# A nanobody against an EthD domain-containing protein

The target is an EthD domain-containing protein from Pseudomonadota.

Target sequence: MIKLIIAIKRKSNFTQEEFREYLSTTHAKLVRECPASQKFVRKYVQSYTLPIGIDGRQLDTSSQGFDAASELWFDTTEDMRSFFFNPDYLANVRPDESKFSDMEHCVFFVTEERQII

Starting nanobody, numbered sequentially along the chain: EVQLVESGGGVVQPGGSLRLSCAASGFTSDIFTDYWYRQAAGIERELIAAIASDGLTVYVDSVKGRFTISRDNSENTMYLQMNSLRAEDTGLYYCARQDTLVSGYTFRLTPKSWGQGTLVTVSS

Predicted complex (target, then binder):
Amino acid sequence: MIKLIIAIKRKSNFTQEEFREYLSTTHAKLVRECPASQKFVRKYVQSYTLPIGIDGRQLDTSSQGFDAASELWFDTTEDMRSFFFNPDYLANVRPDESKFSDMEHCVFFVTEERQII
Amino acid sequence: EVQLVESGGGVVQPGGSLRLSCAASGFTSDIFTDYWYRQAAGIERELIAAIASDGLTVYVDSVKGRFTISRDNSENTMYLQMNSLRAEDTGLYYCARQDTLVSGYTFRLTPKSWGQGTLVTVSS
């Protein structure tokens, strides 16, 4: 099993609240309803950045960082490829990504998990 | 930076064929995906086909079975063979390449390089 991690930076014309609402409702619905998701995605989790440092202090909201992380689990790298190259994903989900995210500053990386605790 | 130049557009009758070319020049990574998009008047640019650097092809339903995407790696050129053309295939056809790696094993999905487009007109 593999996990794709997507670090997401919101589009500059979105507030954090608008971004969270759009990603968790409008975009999430497109992903859930996409036939490729039902076939290949085993788990999908969205994690939203809090303006809080590791010491518990509130961070300056003008800080330039990622606004969310999306995590998608697939059984194999071939299933992940089949999802991202699926015509339904490419036609219906991929175009929506640019409506709420600054795609130039989003990054993707493929991982395998090792549970430590 | 990769530069992309489309060619092969023109006027054709319904049921006819055209072959579009997209010549790439400049430096690119070994891992990329090339795309064909089209834009009809008053409509947003839409994806029609894609080909990955290892040869995986993808088509949207409206062109599947009529269009064939291919690439000649020795010429760094992608092609779109369009058969059984219909009036609704009229539009400006763009190629695009996504070859963006950030660092190490991270990547982006957004096409970074775009051509200027070639016009296809299907009219009786």

Every structure and binding effect described here is a computer prediction, and none has been measured.

## CDR1, CDR2 and the CDR3 strand contact

The first variant combines T33→D in CDR1 with F107→L in CDR3, and the predicted effect is negative. In the starting nanobody, T33 rests against target F85, while F107 forms a backbone hydrogen bond with target F108 and touches both F108 and V110. The variant has no reliable modelled pose, so neither substitution can be singled out. The starting design remains the incumbent, the best design so far.

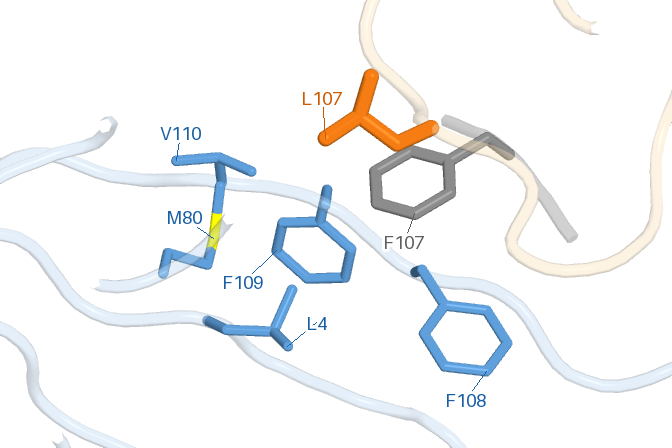
F107→L near target F108, F109 and V110, with the old side chain in gray, the new one in orange and target residues in blue. The close-ups each come from a single predicted structure, whose polar contacts are dashed; the discussion ignores those that don't recur across predictions.

Pairing V58→M in CDR2 with Y105→M in CDR3 is predicted to be damaging. Binder V58 fits against a nonpolar patch of target F85, P87 and L90, whereas Y105 only grazes target F108 and F109. A long, flexible methionine may suit the patch less well, but the new contacts are uncertain and either change could be responsible.

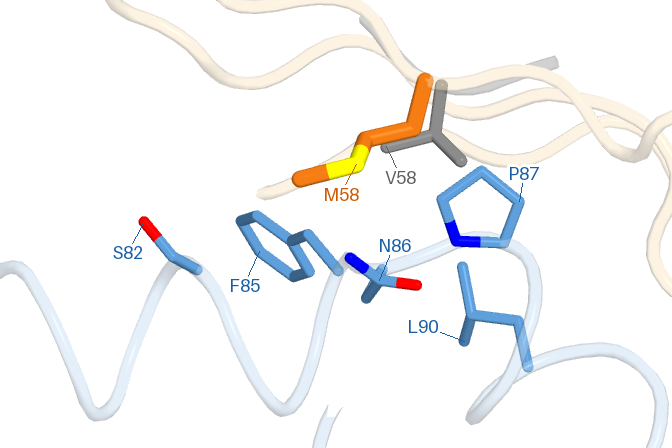
V58→M beside target F85, P87 and L90.

T33→I, made alone, has a negative predicted effect. Isoleucine keeps threonine's branched shape but replaces the hydroxyl with more hydrocarbon, which might seem a good match for the ring of target F85. The model cannot place this variant with confidence, leaving open whether the added bulk or the lost hydroxyl matters.

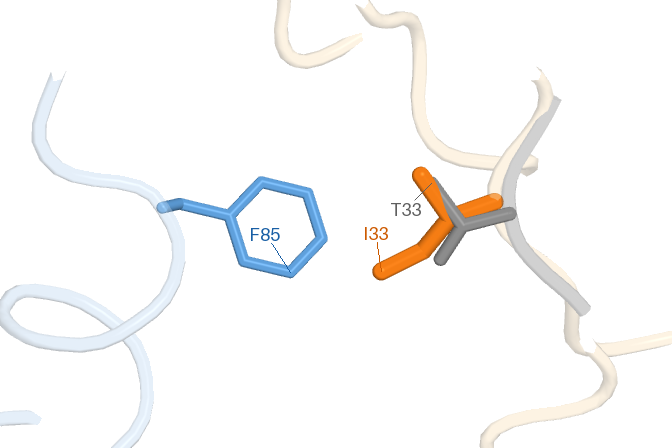
T33→I next to target F85.

The single substitution V58→I is predicted to be damaging. It adds just one carbon where valine meets target F85, P87 and L90. That suggests a close fit with little spare room, although there is no dependable pose to confirm it.

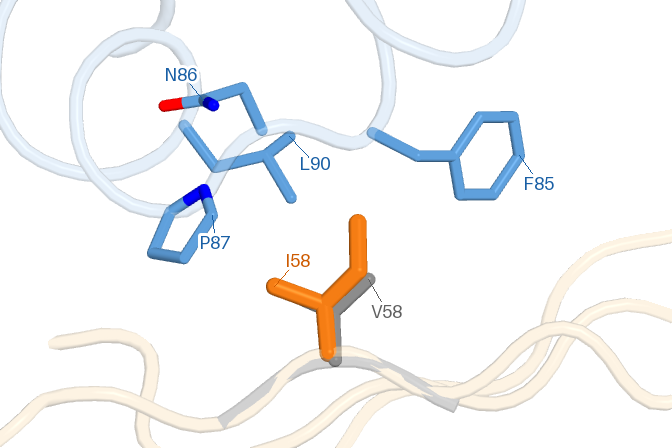
V58→I near target F85, P87 and L90, with the variant laid onto the earlier design's pose.

For T106→L together with F107→V, the prediction is negative. In the incumbent, T106 lies against target F109, and F107 pairs its backbone with the target strand at F108. Enlarging one side chain while shrinking its neighbour could disturb that pairing, but the variant's arrangement is unresolved.

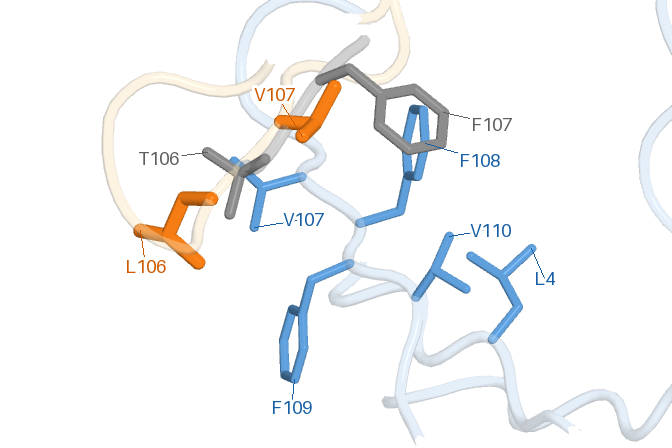
T106→L and F107→V along target V107, F108, F109 and V110.

## Around the target's helices

With L56→E in CDR2 and Q98→E in CDR3, the predicted effect is strongly positive. Binder L56 lies against target R81 and F85; glutamate keeps the F85 contact and adds a salt bridge to R81. At binder position 98, a hydrogen bond to target R94 becomes a salt bridge. Elsewhere, framework L47 gains contact with target A91, and binder P111 with target E104. Binder F107 leaves target V110, and binder L109 loses both its contact with target F84 and its backbone hydrogen bond to R94.

Matching acids to the target's arginines is the likely source of the gain, though neither substitution is tested alone. This variant becomes the incumbent, and both glutamates are carried forward.

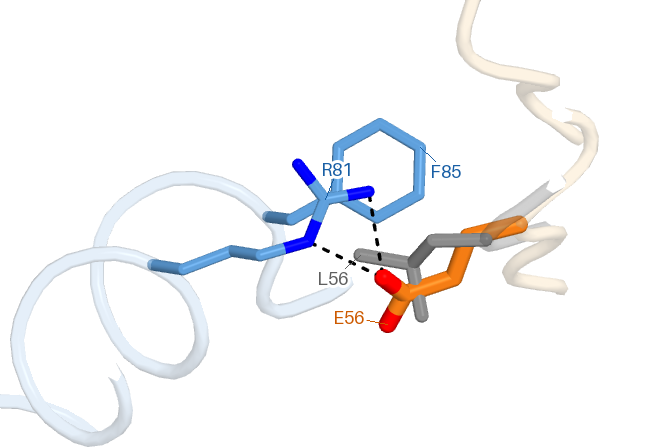
L56→E beside target R81 and F85.

A52→R with Y59→K, both in CDR2, is predicted to be severely damaging. The small A52 sits against target F85, and Y59 only brushes target P87. No trustworthy pose emerges. A bulky arginine could crowd F85 and repel nearby target R81, but the lysine may also contribute.

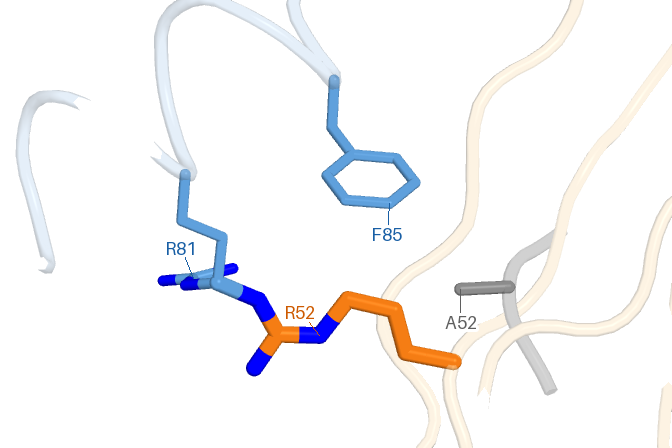
A52→R near target R81 and F85.

D54→Q in CDR2 has a strongly negative predicted effect. The incumbent's aspartate forms a salt bridge with target R81, alongside binder E56. Glutamine is longer and neutral, so it cannot keep that charge pairing, and where the variant would sit is unclear.

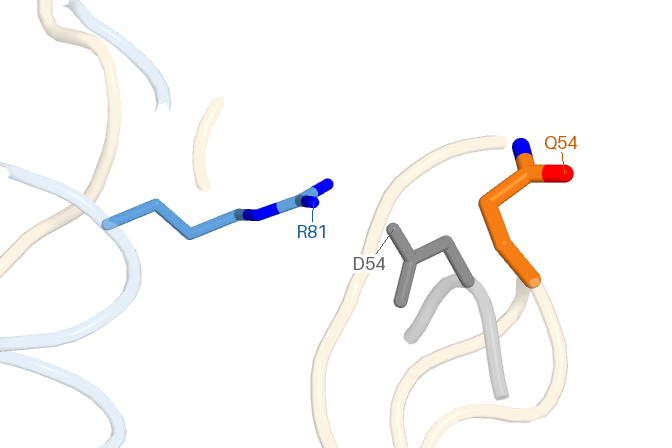
D54→Q with target R81.

## The P87 patch, the target strand and R81

Combining V58→T with L109→I in CDR3 is predicted to be highly damaging. In this incumbent, V58 touches target F85 and P87; threonine keeps P87, loses F85 and hydrogen-bonds to target D88. Binder residue 109 shifts from target F108 to M103 and E104. Binder T106 also loses target V107, and binder R108 loses its hydrogen bond to the backbone of target E104. The new contacts apparently do not make up for those lost, which include an aromatic partner at each substituted site.

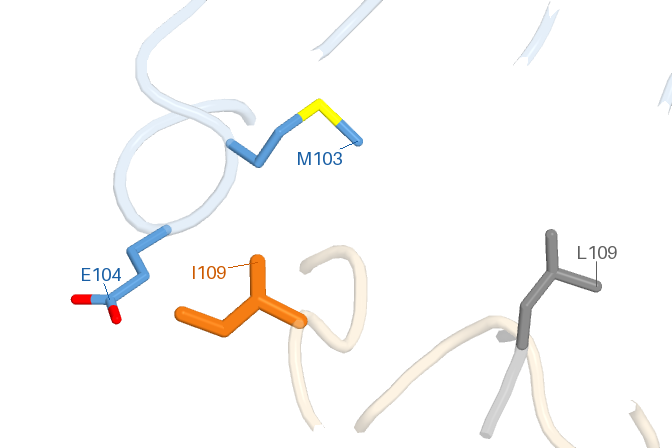
L109→I near target M103 and E104, with the old binder laid onto the new pose.

The prediction for V58→Y plus T106→W is strongly negative. Both put large rings in place of compact side chains, one facing target F85 and P87 and the other target V107 and F109. Crowding is plausible at either site, but the model settles on no convincing complex.

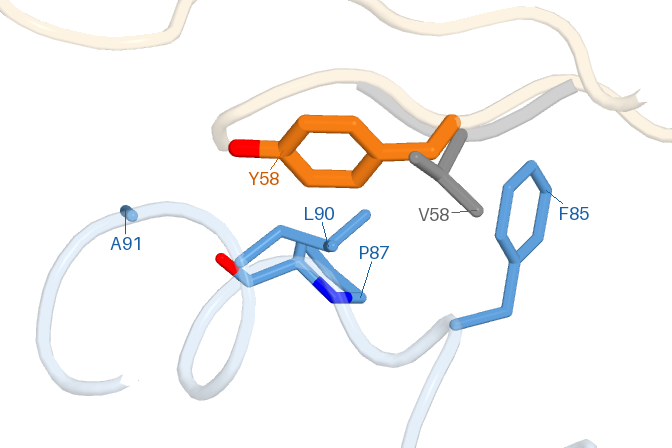
V58→Y near target F85, P87, L90 and A91, with the variant laid onto the earlier design's pose.

F107→L, now made alone, is predicted to be very damaging. Leucine retains both the backbone hydrogen bond and the packing with target F108, while neighbouring binder T106 loses touch with target F109. The ring may help hold this stretch of CDR3 in place, though so modest a change in contacts does not fully explain the size of the loss.

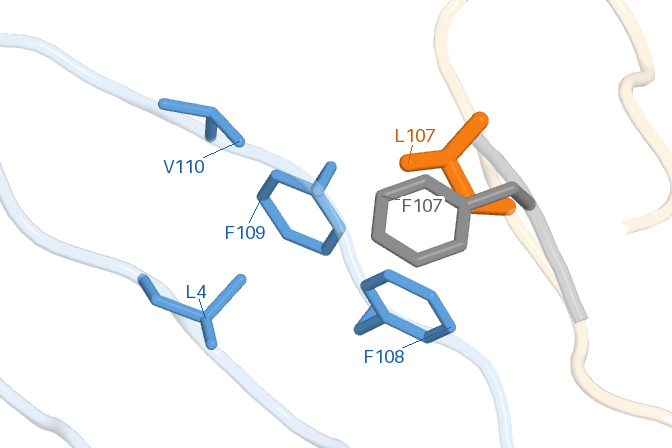
F107→L among target L4, F108, F109 and V110.

For D54→N, the predicted effect is strongly negative. Asparagine is nearly the same size and shape as aspartate but lacks the charge needed for a salt bridge to target R81. Although the variant cannot be reliably positioned, the comparison points to charge as the important property.

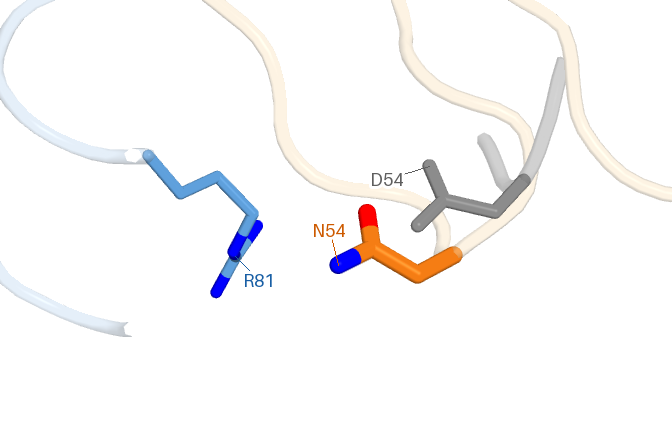
D54→N with target R81.

Together, V58→W and F107→M are predicted to be severely damaging. The nanobody adopts a different pose. Tryptophan touches target P87, D88 and A91 and gives up valine's contact with F85. Methionine reaches target F84, R94, M103 and F108, but the backbone hydrogen bond to F108 is gone. Touching more residues seems a poor exchange for the original alignment.

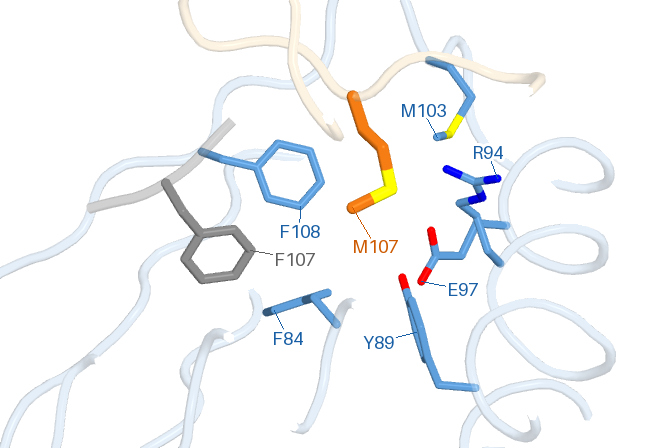
F107→M near target F84, R94, M103 and F108, with the old binder laid onto the new pose.

D54→S gives a strongly negative prediction. The short, neutral serine makes no lasting contact with the target, so the bridge from this position to target R81 is lost without replacement. Glutamine, asparagine and serine differ in length yet all fare badly, which supports a need for the negative charge.

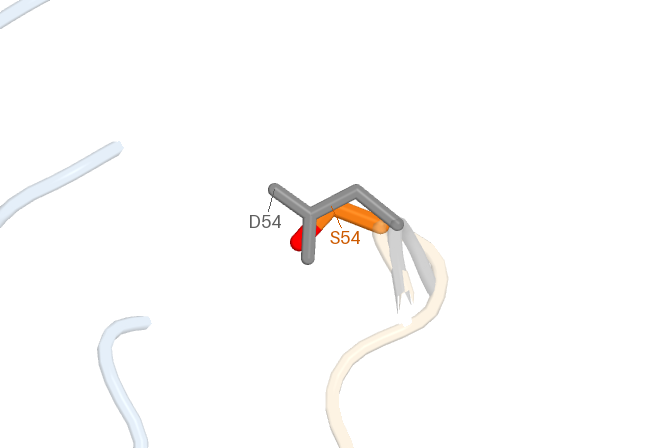
D54→S with the old binder laid onto the new pose and no target residue near enough to be drawn.

## CDR3 along target residues 103 to 109

P111→D in CDR3 is predicted to be advantageous. Proline touches target E104, whereas aspartate lies against target M103. No new salt bridge appears, so the contacts do not clearly explain the gain; removing proline's backbone constraint may let the loop settle better. This variant becomes the incumbent, with D111 joining E56 and E98.

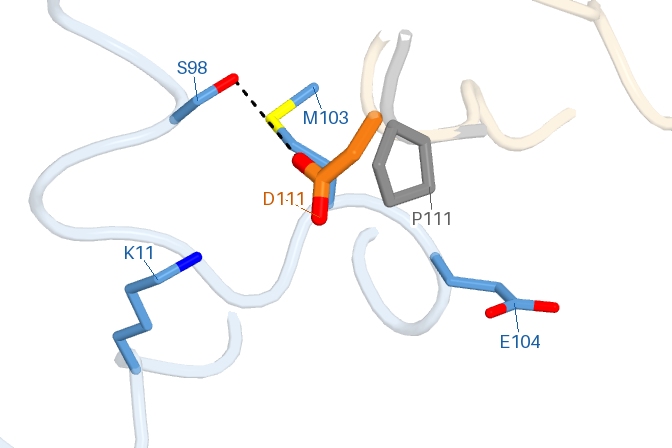
P111→D near target K11, S98, M103 and E104.

V58→L with F107→I has a strongly negative predicted effect. Leucine keeps the incumbent's contacts with target F85, P87 and L90 and adds N86. Isoleucine preserves the backbone bond and packing with target F108. These contacts do not account for the loss, though it agrees with the earlier cost of removing the ring at binder position 107.

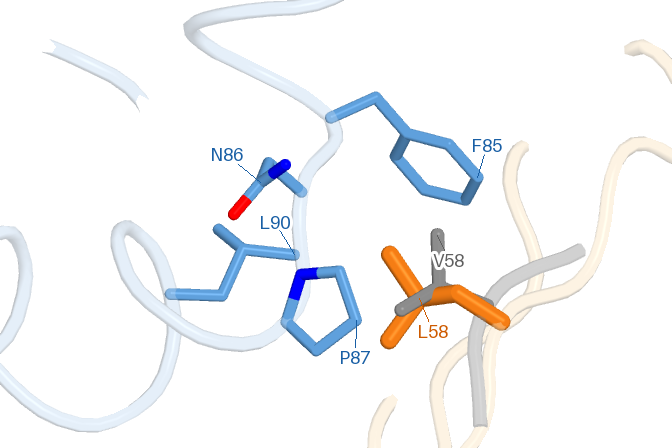
V58→L beside target F85, N86, P87 and L90.

On its own, T106→L is predicted to be damaging. Both side chains touch target V107 and F109, so no lost partner explains the result. Threonine branches close to the backbone and favors extended conformations, which may suit a segment running along a target strand.

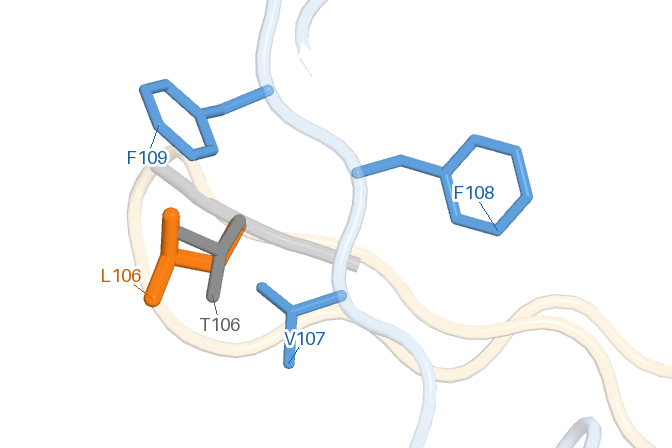
T106→L against target V107, F108 and F109.

## The surface around target L90

For Y35→W in CDR1 combined with V58→I, the predicted effect is strongly negative. Binder position 35 still touches target L90, and position 58 still meets target F85, P87 and L90. Farther away, binder D111 loses target M103 and comes close to the like-charged target E104. The larger side chains may shift the nanobody enough to create that repulsion. V58→I is already unfavorable alone in the starting design, so tryptophan's share is unknown.

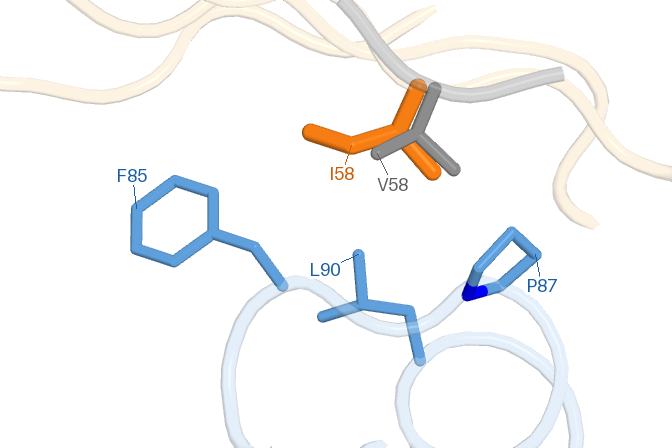
V58→I beside target F85, P87 and L90.

## The whole interface

The best design overall carries L56→E, Q98→E and P111→D. It is predicted to be far better than the starting nanobody, and its interface is modelled with confidence.

Final sequence: EVQLVESGGGVVQPGGSLRLSCAASGFTSDIFTDYWYRQAAGIERELIAAIASDGETVYVDSVKGRFTISRDNSENTMYLQMNSLRAEDTGLYYCAREDTLVSGYTFRLTDKSWGQGTLVTVSS

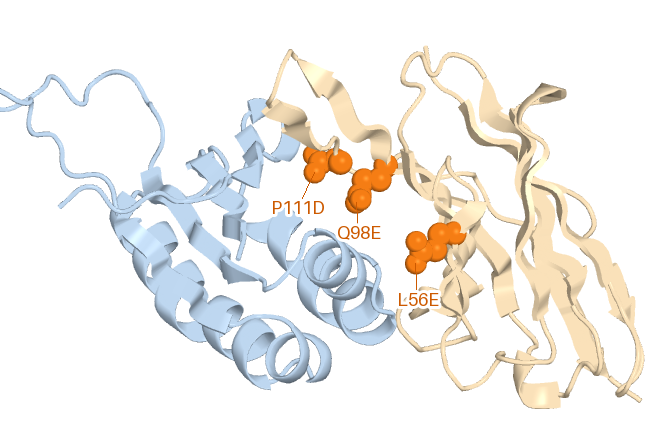
The final complex, with the target in pale blue, the binder in pale orange and side chains that differ from the start as orange spheres.

The predictions favor acidic side chains facing the target's helical arginines: binder D54 and E56 at R81, and E98 at R94. The evidence for charge is most direct at position 54, while the two glutamates are supported only as a pair.

Against the target's nonpolar F85, P87 and L90, the predictions favor keeping the binder's compact T33, A52 and V58, with Y35 and L47 covering L90. Every variant that replaces V58 fares worse, although only isoleucine is tested alone.

Along the target strand, the favored CDR3 keeps threonine at 106 and phenylalanine at 107, whose backbone pairs with target F108. Binder R108 hydrogen-bonds to the backbone of target E104, L109 lies against target M103 and F108, and aspartate is preferred to proline at 111.

The predictions argue against neutralizing binder D54, replacing the F107 ring with an aliphatic chain, or enlarging positions 33, 58 and 106 for extra hydrophobic contact. On the evidence of one paired variant, they also disfavor adding basic residues to CDR2.